# Editing a nanobody against CapG

Target, capsule biosynthesis protein CapG from Flavobacteriaceae: MSGSAYARFKGVIVGNNCRIITKEFGTEPWLIEIGNNVTITHGVKILTHDGSTWLFNDEKGRRFLYKKVKIGNNVFIGVNSVIMPGVIIEDKVVIAAGTIVTKSIPKGVIVGGNPVKILGLYEDYEKNVLENYVSKENMDFSLSYKNRINKVVDESSKQYITIDG

Starting nanobody, numbered sequentially along the chain: QVQLQESGGGLVQPGGSLTLSCAASGYTENILTMGWFRQAPGKENEGVAAIFLVIDRITYADSVKGRFTISRDNAKDTVYLRMNSLKPEDTAIYYCASLNYDEEADRLKIYWGQGTQVTVSS

Modelled complex:
Amino acid sequence: MSGSAYARFKGVIVGNNCRIITKEFGTEPWLIEIGNNVTITHGVKILTHDGSTWLFNDEKGRRFLYKKVKIGNNVFIGVNSVIMPGVIIEDKVVIAAGTIVTKSIPKGVIVGGNPVKILGLYEDYEKNVLENYVSKENMDFSLSYKNRINKVVDESSKQYITIDG
Amino acid sequence: QVQLQESGGGLVQPGGSLTLSCAASGYTENILTMGWFRQAPGKENEGVAAIFLVIDRITYADSVKGRFTISRDNAKDTVYLRMNSLKPEDTAIYYCASLNYDEEADRLKIYWGQGTQVTVSS
Repeated sequence: MSGSAYARFKGVIVGNNCRIITKEFGTEPWLIEIGNNVTITHGVKILTHDGSTWLFNDEKGRRFLYKKVKIGNNVFIGVNSVIMPGVIIEDKVVIAAGTIVTKSIPKGVIVGGNPVKILGLYEDYEKNVLENYVSKENMDFSLSYKNRINKVVDESSKQYITIDG
Repeated sequence: QVQLQESGGGLVQPGGSLTLSCAASGYTENILTMGWFRQAPGKENEGVAAIFLVIDRITYADSVKGRFTISRDNAKDTVYLRMNSLKPEDTAIYYCASLNYDEEADRLKIYWGQGTQVTVSS
């Protein structure tokens, strides 16, 4: 069963050509809107209310915060990221793995971290990817999955962290 | 804690009609959505139709728009799927599902029925 179908059944508005891997949409999923060509990976949590308000009570009772989340078009949200209530993610955005999105994200950027920061431009990343990454035409789909991947593994390693940071 | 009972499946000729029903019982107070999924032989489950009981929204898969109608009995926790102009490719096991809010656990949970077979064949 597709992840988009599950999200829609829970009440999330989901556009076309999406890969919705997460199953976690909280308790107000009808407050979430997702555009076209969006990938949301596993472990991503989209929050639409602030439960911490439960700590505070007075003669008027407890308080509540519910806010919508809107995700635009051509967006990728990396594994285990958290989207806070009221966030708008505009078009052409990449959110790195493990990002805590505490503010709305303007069009055309790559973001990461906690708190979230702009890491670069979508256009620059797109250009680098198209120029330098292994293409589909260079993949051999006649092979088993493991053998297909092993032929195209990038054997380089990430730079080591340094004392200077 | 919620039980779903489907009925109305069977064998029908191409172009024919069937109406499926799904009755929810048990703790039904916090049902948010009810709907239908189907699984044809050798294929993944697909969503067919859903009705959102708290907000005024109905959704359909593109493959069934204009042919299938989901509705509910407001006095009962029962939803119906009226399937018209049936085609051989509609042959599948049809599952009822409900989305429920559990107040004590503060989470949503999906309950599934056992499924009912629909076969469209001459």

All structures and binding effects described here are computed predictions, not measurements.

## Trial 1: F52Q + N100D + D106N

In the binder's CDR2, F52 rests against target F9 and G11. In CDR3, N100 has no steady partner and D106 grazes target T27. Does predicted binding go up, go down or stay flat with these edits?

Down. The variant cannot be placed reliably on the target. Trading an aromatic ring for a polar amide beside F9 may be the cost, though no edit is tested alone. The starting sequence remains the working design.

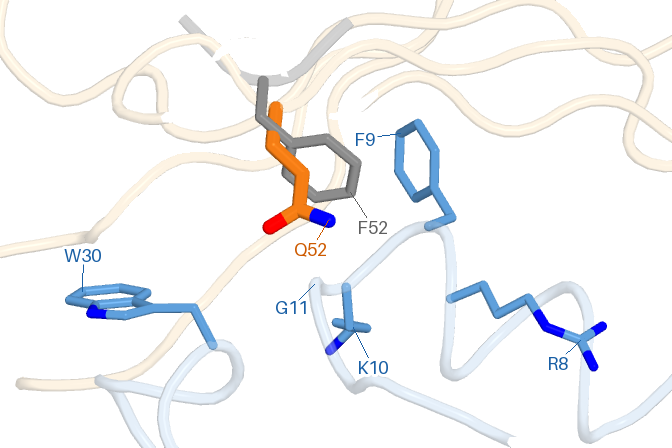
F52Q, with the old side chain gray, the new one orange, and target residues including F9, G11 and W30 blue. These views use one predicted model apiece and draw its polar contacts as dashes; the description keeps to bonds found in a majority of the models.

## Trial 2: S98V

Binder S98, in CDR3, only brushes target F9. Is S98V expected to bind worse?

No, about equally. Valine also just brushes F9, while binder L99 loses its contact with that ring. Position 98 seems too peripheral for a more hydrophobic side chain to matter much, and the edit is set aside.

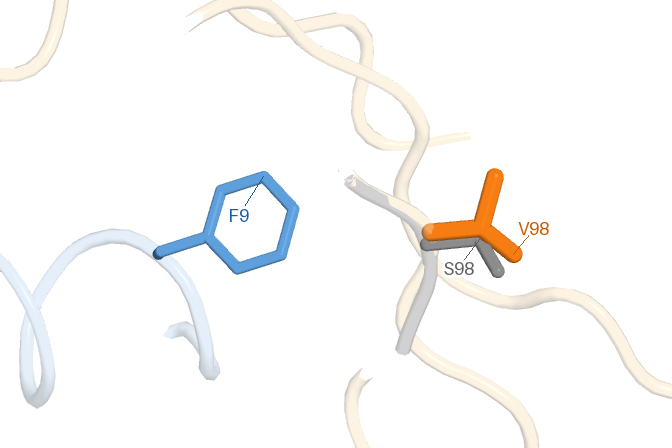
S98V beside target F9.

## Trial 3: L32I + F52V + I110V

Binder L32 in CDR1 grazes target W30, F52 meets target F9 and G11, and I110 in CDR3 lies against target Y6 and F9. Are these edits predicted to improve, impair or maintain binding?

They likely improve it, and all three enter the working design. Binder I32 and V54 now press against W30, V52 keeps G11, and V110 keeps F9, although framework residues N45 and W112 lose target M1. Smaller side chains may let the loops settle closer to W30, but no single edit can take the credit.

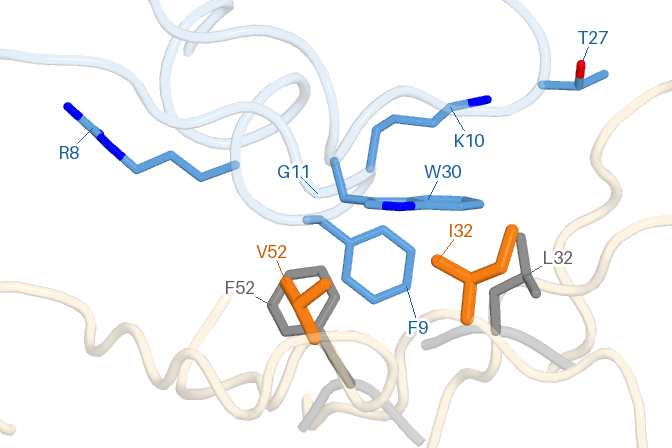
F52V and L32I with target F9, G11, T27 and W30.

## Trial 4: V52N

Binder V52 sits against target G11. How would you summarise the predicted consequence of V52N?

Greatly reduced binding, with no dependable bound arrangement. Asparagine is close to valine in size, so polarity is the likelier problem: an amide here may shed its water without finding hydrogen-bond partners. V52 stays.

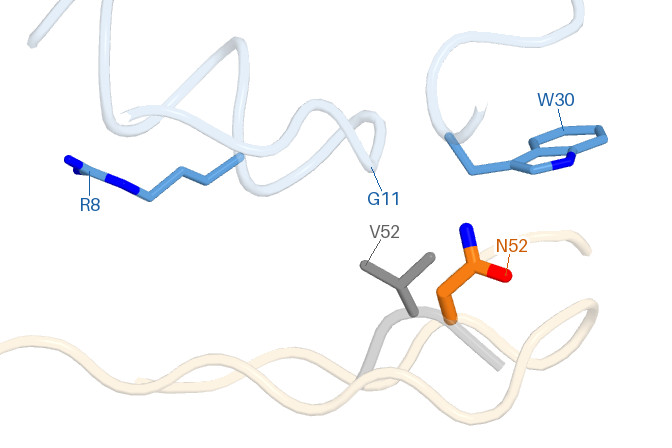
V52N with target R8, G11 and W30.

## Trial 5: A97K

Binder A97, at the base of CDR3, touches target F9. In your view, is A97K a gain or a loss for predicted binding?

Seemingly a large loss. No convincing complex emerges. The space beside F9 probably fits a methyl group but not a long, charged lysine, so A97 stays.

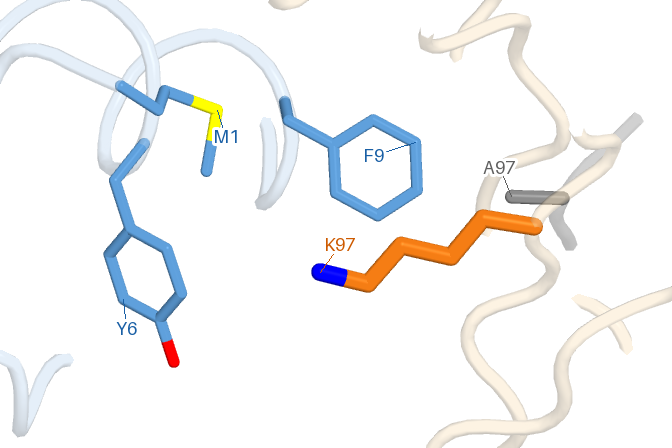
A97K with target M1, Y6 and F9.

## Trial 6: I55W + R57M + D106H

In the binder's CDR2, I55 leans on target W30, while R57 hydrogen-bonds to the backbone of target G11 and touches target I13. Binder D106 grazes target T27. True or false: with these edits, the binder is predicted to bind less well than the working design?

True, far less well, and the edits are dropped. The new contacts are uncertain. Methionine's side chain cannot donate arginine's hydrogen bond and tryptophan adds bulk, but the three effects cannot be separated here.

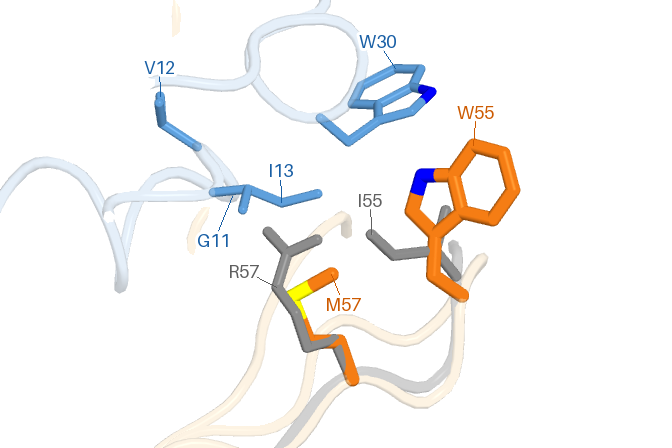
R57M and I55W, laid onto the earlier design's pose, with target G11, V12, I13 and W30.

## Trial 7: L99N

Binder L99, in CDR3, lies against target F9 and K10. Up, down or flat: where does L99N take predicted binding?

Up. Asparagine keeps both contacts and adds a hydrogen bond to the K10 backbone. Elsewhere, binder I55 reaches target I13, while binder R57 loses its bond to target G11. The amide probably helps by filling similar space while satisfying a polar backbone group. L99N joins the working design.

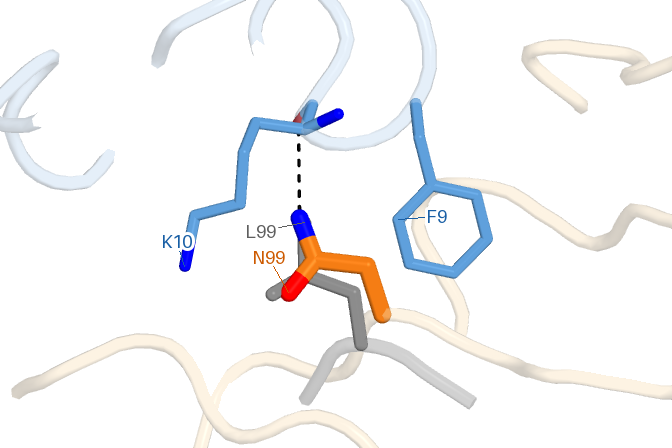
L99N with target F9 and K10.

## Trial 8: L108Y

Binder L108, in CDR3, nestles against target T27 and P29. Is L108Y expected to bind worse?

Yes, far worse. The variant finds no reliable position on the target, perhaps because tyrosine's long, rigid ring does not fit against this stretch. The edit is discarded.

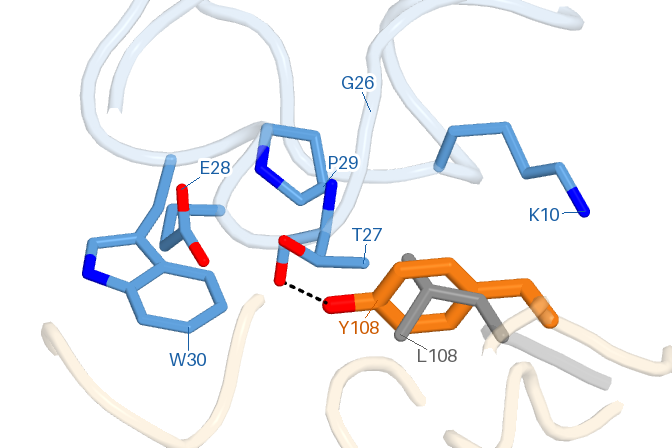
L108Y with target K10 and the stretch from G26 to W30.

## Trial 9: I55W

Binder I55 now touches both target I13 and W30. Would you estimate that I55W alone improves, impairs or maintains binding?

It is predicted to impair binding severely. Tryptophan keeps W30 but loses I13, suggesting that its broad ring fits here less well than a compact, branched chain. This edit could also have contributed to the loss in trial 6. I55 stays.

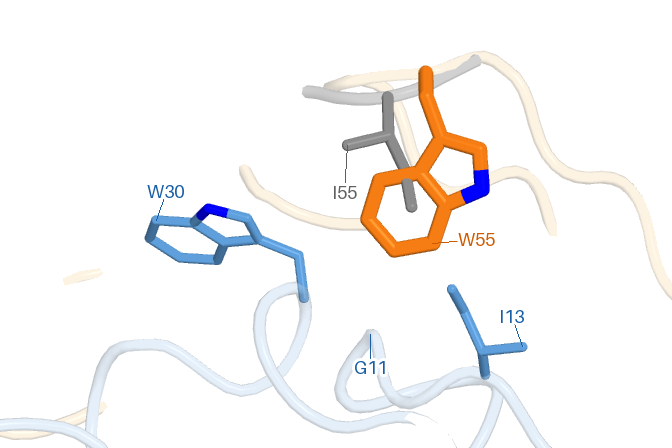
I55W with target G11, I13 and W30.

## Trial 10: T33N + V52H + E104D

Binder T33, in CDR1, touches target F9 and hydrogen-bonds to its backbone. Binder V52 meets target G11, and E104 in CDR3 has no steady partner. What, in brief, is the predicted consequence of these edits?

Sharply reduced binding, without a trustworthy model of the complex. A larger, more polar residue at 52 is a plausible cause, given V52N, but the other edits may contribute. None is kept.

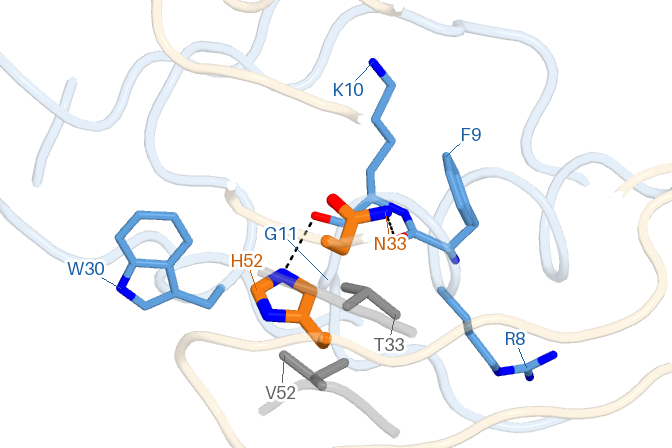
V52H and T33N with target F9, G11 and W30.

## Trial 11: L108N

Binder L108 still rests on target T27 and P29. Would you call L108N a gain or a loss for predicted binding?

Seemingly a gain, and it enters the working design. Asparagine gives up P29 but stays against T27 and hydrogen-bonds to the backbone of target G26 and T27. Binder I32 picks up P29, A50 meets target F9, and R57 regains its bond to target G11, while I55 loses target I13. A short amide appears to suit this loop's available backbone groups, which leucine's side chain cannot bond with.

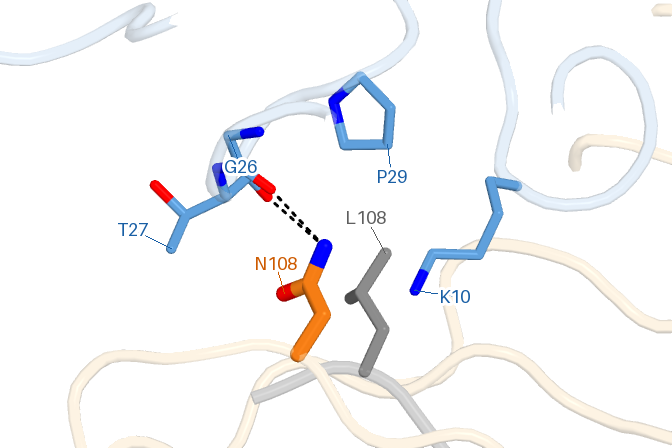
L108N with target K10, G26, T27 and P29.

## Trial 12: N99S + Y101F + D106L

In the binder's CDR3, N99 touches target F9 and K10 and bonds to the K10 backbone, Y101 lies on target T27, and D106 now hydrogen-bonds to target H49. True or false: these edits weaken predicted binding?

True, and they are dropped. S99 retains only F9, F101 keeps T27, and L106 merely skims T27. Binder A50 also loses F9. The missing hydrogen bonds are a likely cause, since serine may be too short to reach and leucine has no polar tip, though each edit's share is unknown.

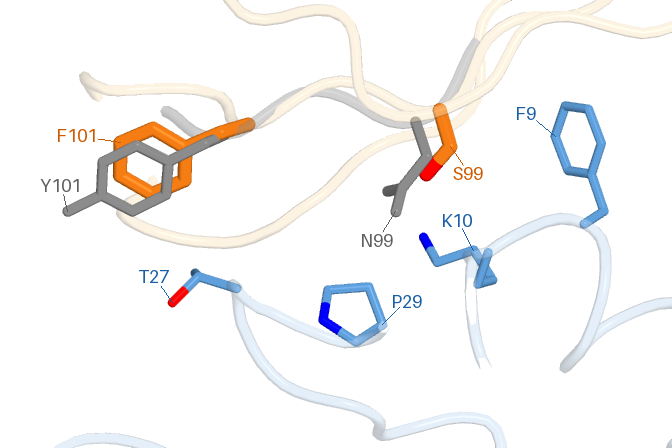
N99S and Y101F with target F9, K10, T27 and P29.

## Trial 13: R57N

Binder R57 bonds to the backbone of target G11 and lies along target I13. Is predicted binding up, down or flat with R57N?

Flat. N57 loses the bond and only grazes I13. Binder E44 and N108 also lose hydrogen bonds to the backbone of target M1 and T27, respectively. Binder I55 gains I13, which may compensate in part, but the contacts do not fully explain the tie. The working design keeps R57.

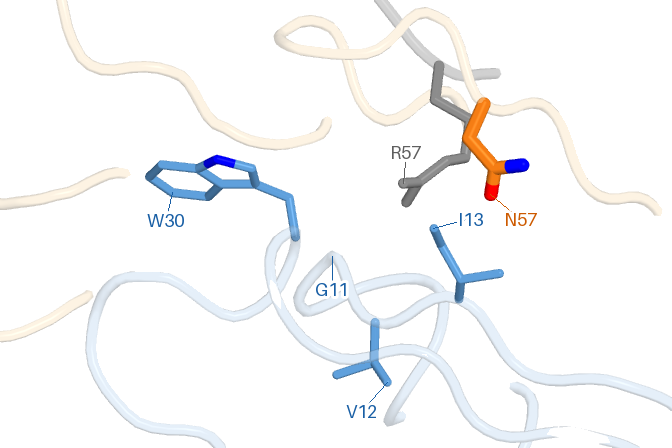
R57N with target G11, V12, I13 and W30.

## Trial 14: N108R

Binder N108 touches target T27 and bonds to the backbone of target G26 and T27. Is N108R expected to bind worse?

Yes, much worse, and no bound position is credible. Arginine can donate hydrogen bonds, but it is long and charged. Together with tyrosine's result, this suggests room for little more than leucine or asparagine. N108 stays.

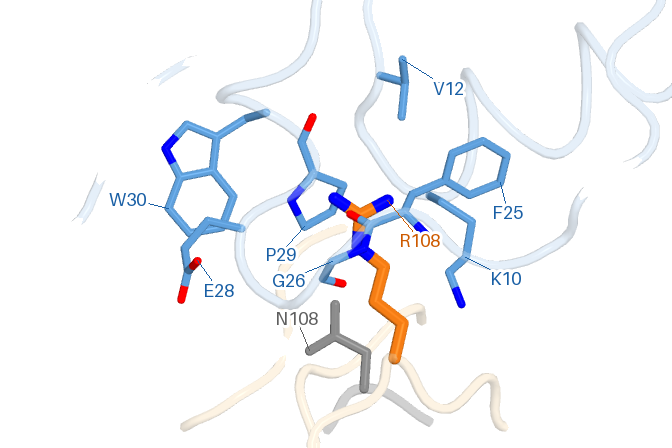
N108R, laid onto the earlier design's pose, with target K10, F25, G26, E28 and P29.

## Trial 15: T33S + V54P + S98V

Binder T33 touches target F9 and bonds to its backbone, V54 in CDR2 rests on target W30, and S98 brushes F9. Are these edits predicted to improve, impair or maintain binding?

They likely improve it, and all three are carried forward. S33 keeps the hydrogen bond without the packing, P54 holds W30, V98 still only brushes F9, and binder N45 regains target M1. These modest shifts do not clearly explain the gain. Proline may stiffen CDR2 and serine may ease crowding, but neither is tested alone, and S98V by itself makes little difference in trial 2.

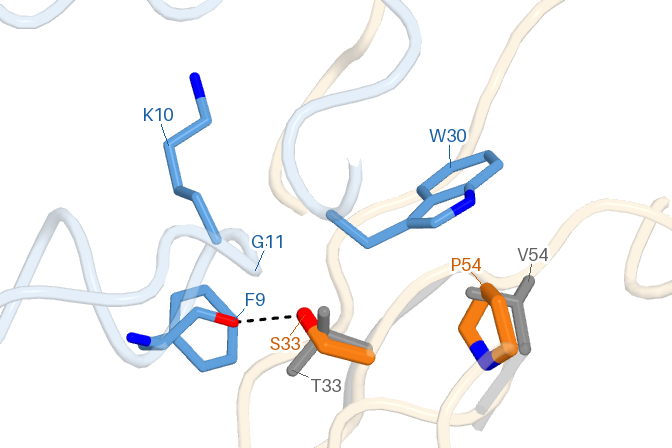
T33S and V54P with target F9, K10, G11 and W30.

## Trial 16: I32V + S33T + A50I

Binder I32 contacts target P29 and W30, S33 bonds to the backbone of target F9, and A50 in CDR2 touches F9. How would you sum up the predicted effect of these edits?

Greatly reduced binding, so none is kept. V32 loses P29, T33 keeps the bond and again presses on F9, and I50 touches target R8 as well as F9. Binder E44 and N45 lose target M1, and P54 loses W30. Added bulk around F9 may shift the binder away from these partners, though shortening residue 32 could also matter.

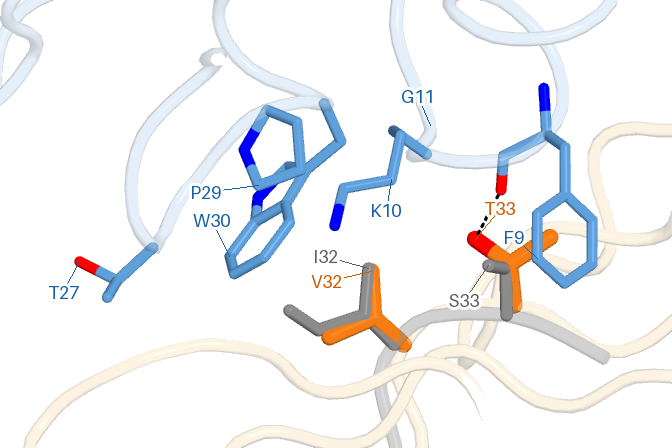
I32V and S33T with target F9, T27, P29 and W30.

## The final design

The best design comes from trial 15 and is predicted to bind far better than the start. It carries L32I + T33S + F52V + V54P + S98V + L99N + L108N + I110V.

Its sequence: QVQLQESGGGLVQPGGSLTLSCAASGYTENIISMGWFRQAPGKENEGVAAIVLPIDRITYADSVKGRFTISRDNAKDTVYLRMNSLKPEDTAIYYCAVNNYDEEADRNKVYWGQGTQVTVSS

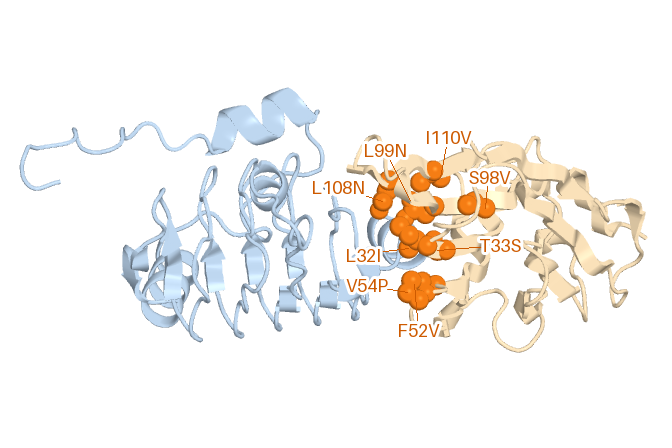
The whole final complex, with the target pale blue, the binder pale orange, and side chains that differ from the start as orange spheres.

## What CapG wants from a binder

The predictions favor a close-fitting, mostly nonpolar pocket around target F9, formed by binder F37 and the small side chains A50, A97 and V110, with V52 against neighbouring target G11. A second patch, binder I32, P54 and I55, covers target W30 with compact hydrophobic groups.

Around these patches, they favor short polar side chains that bond to the target's backbone: binder S33 to F9, N99 to K10, and N108 to G26 and T27. The two asparagines have the clearest support, since each improves predicted binding as a single edit. Binder D106 adds a bond to target H49, and E44 and N45 hold target M1. Binder R57 bonds to target G11 and V12, although asparagine serves about as well there.

The predictions argue against a polar residue at binder position 52, a long charged one at 97, and large side chains at 55 or 108. Extra bulk at 50 and removing the hydrogen bonds at 99 and 106 also look unfavorable, though that evidence comes only from combined edits.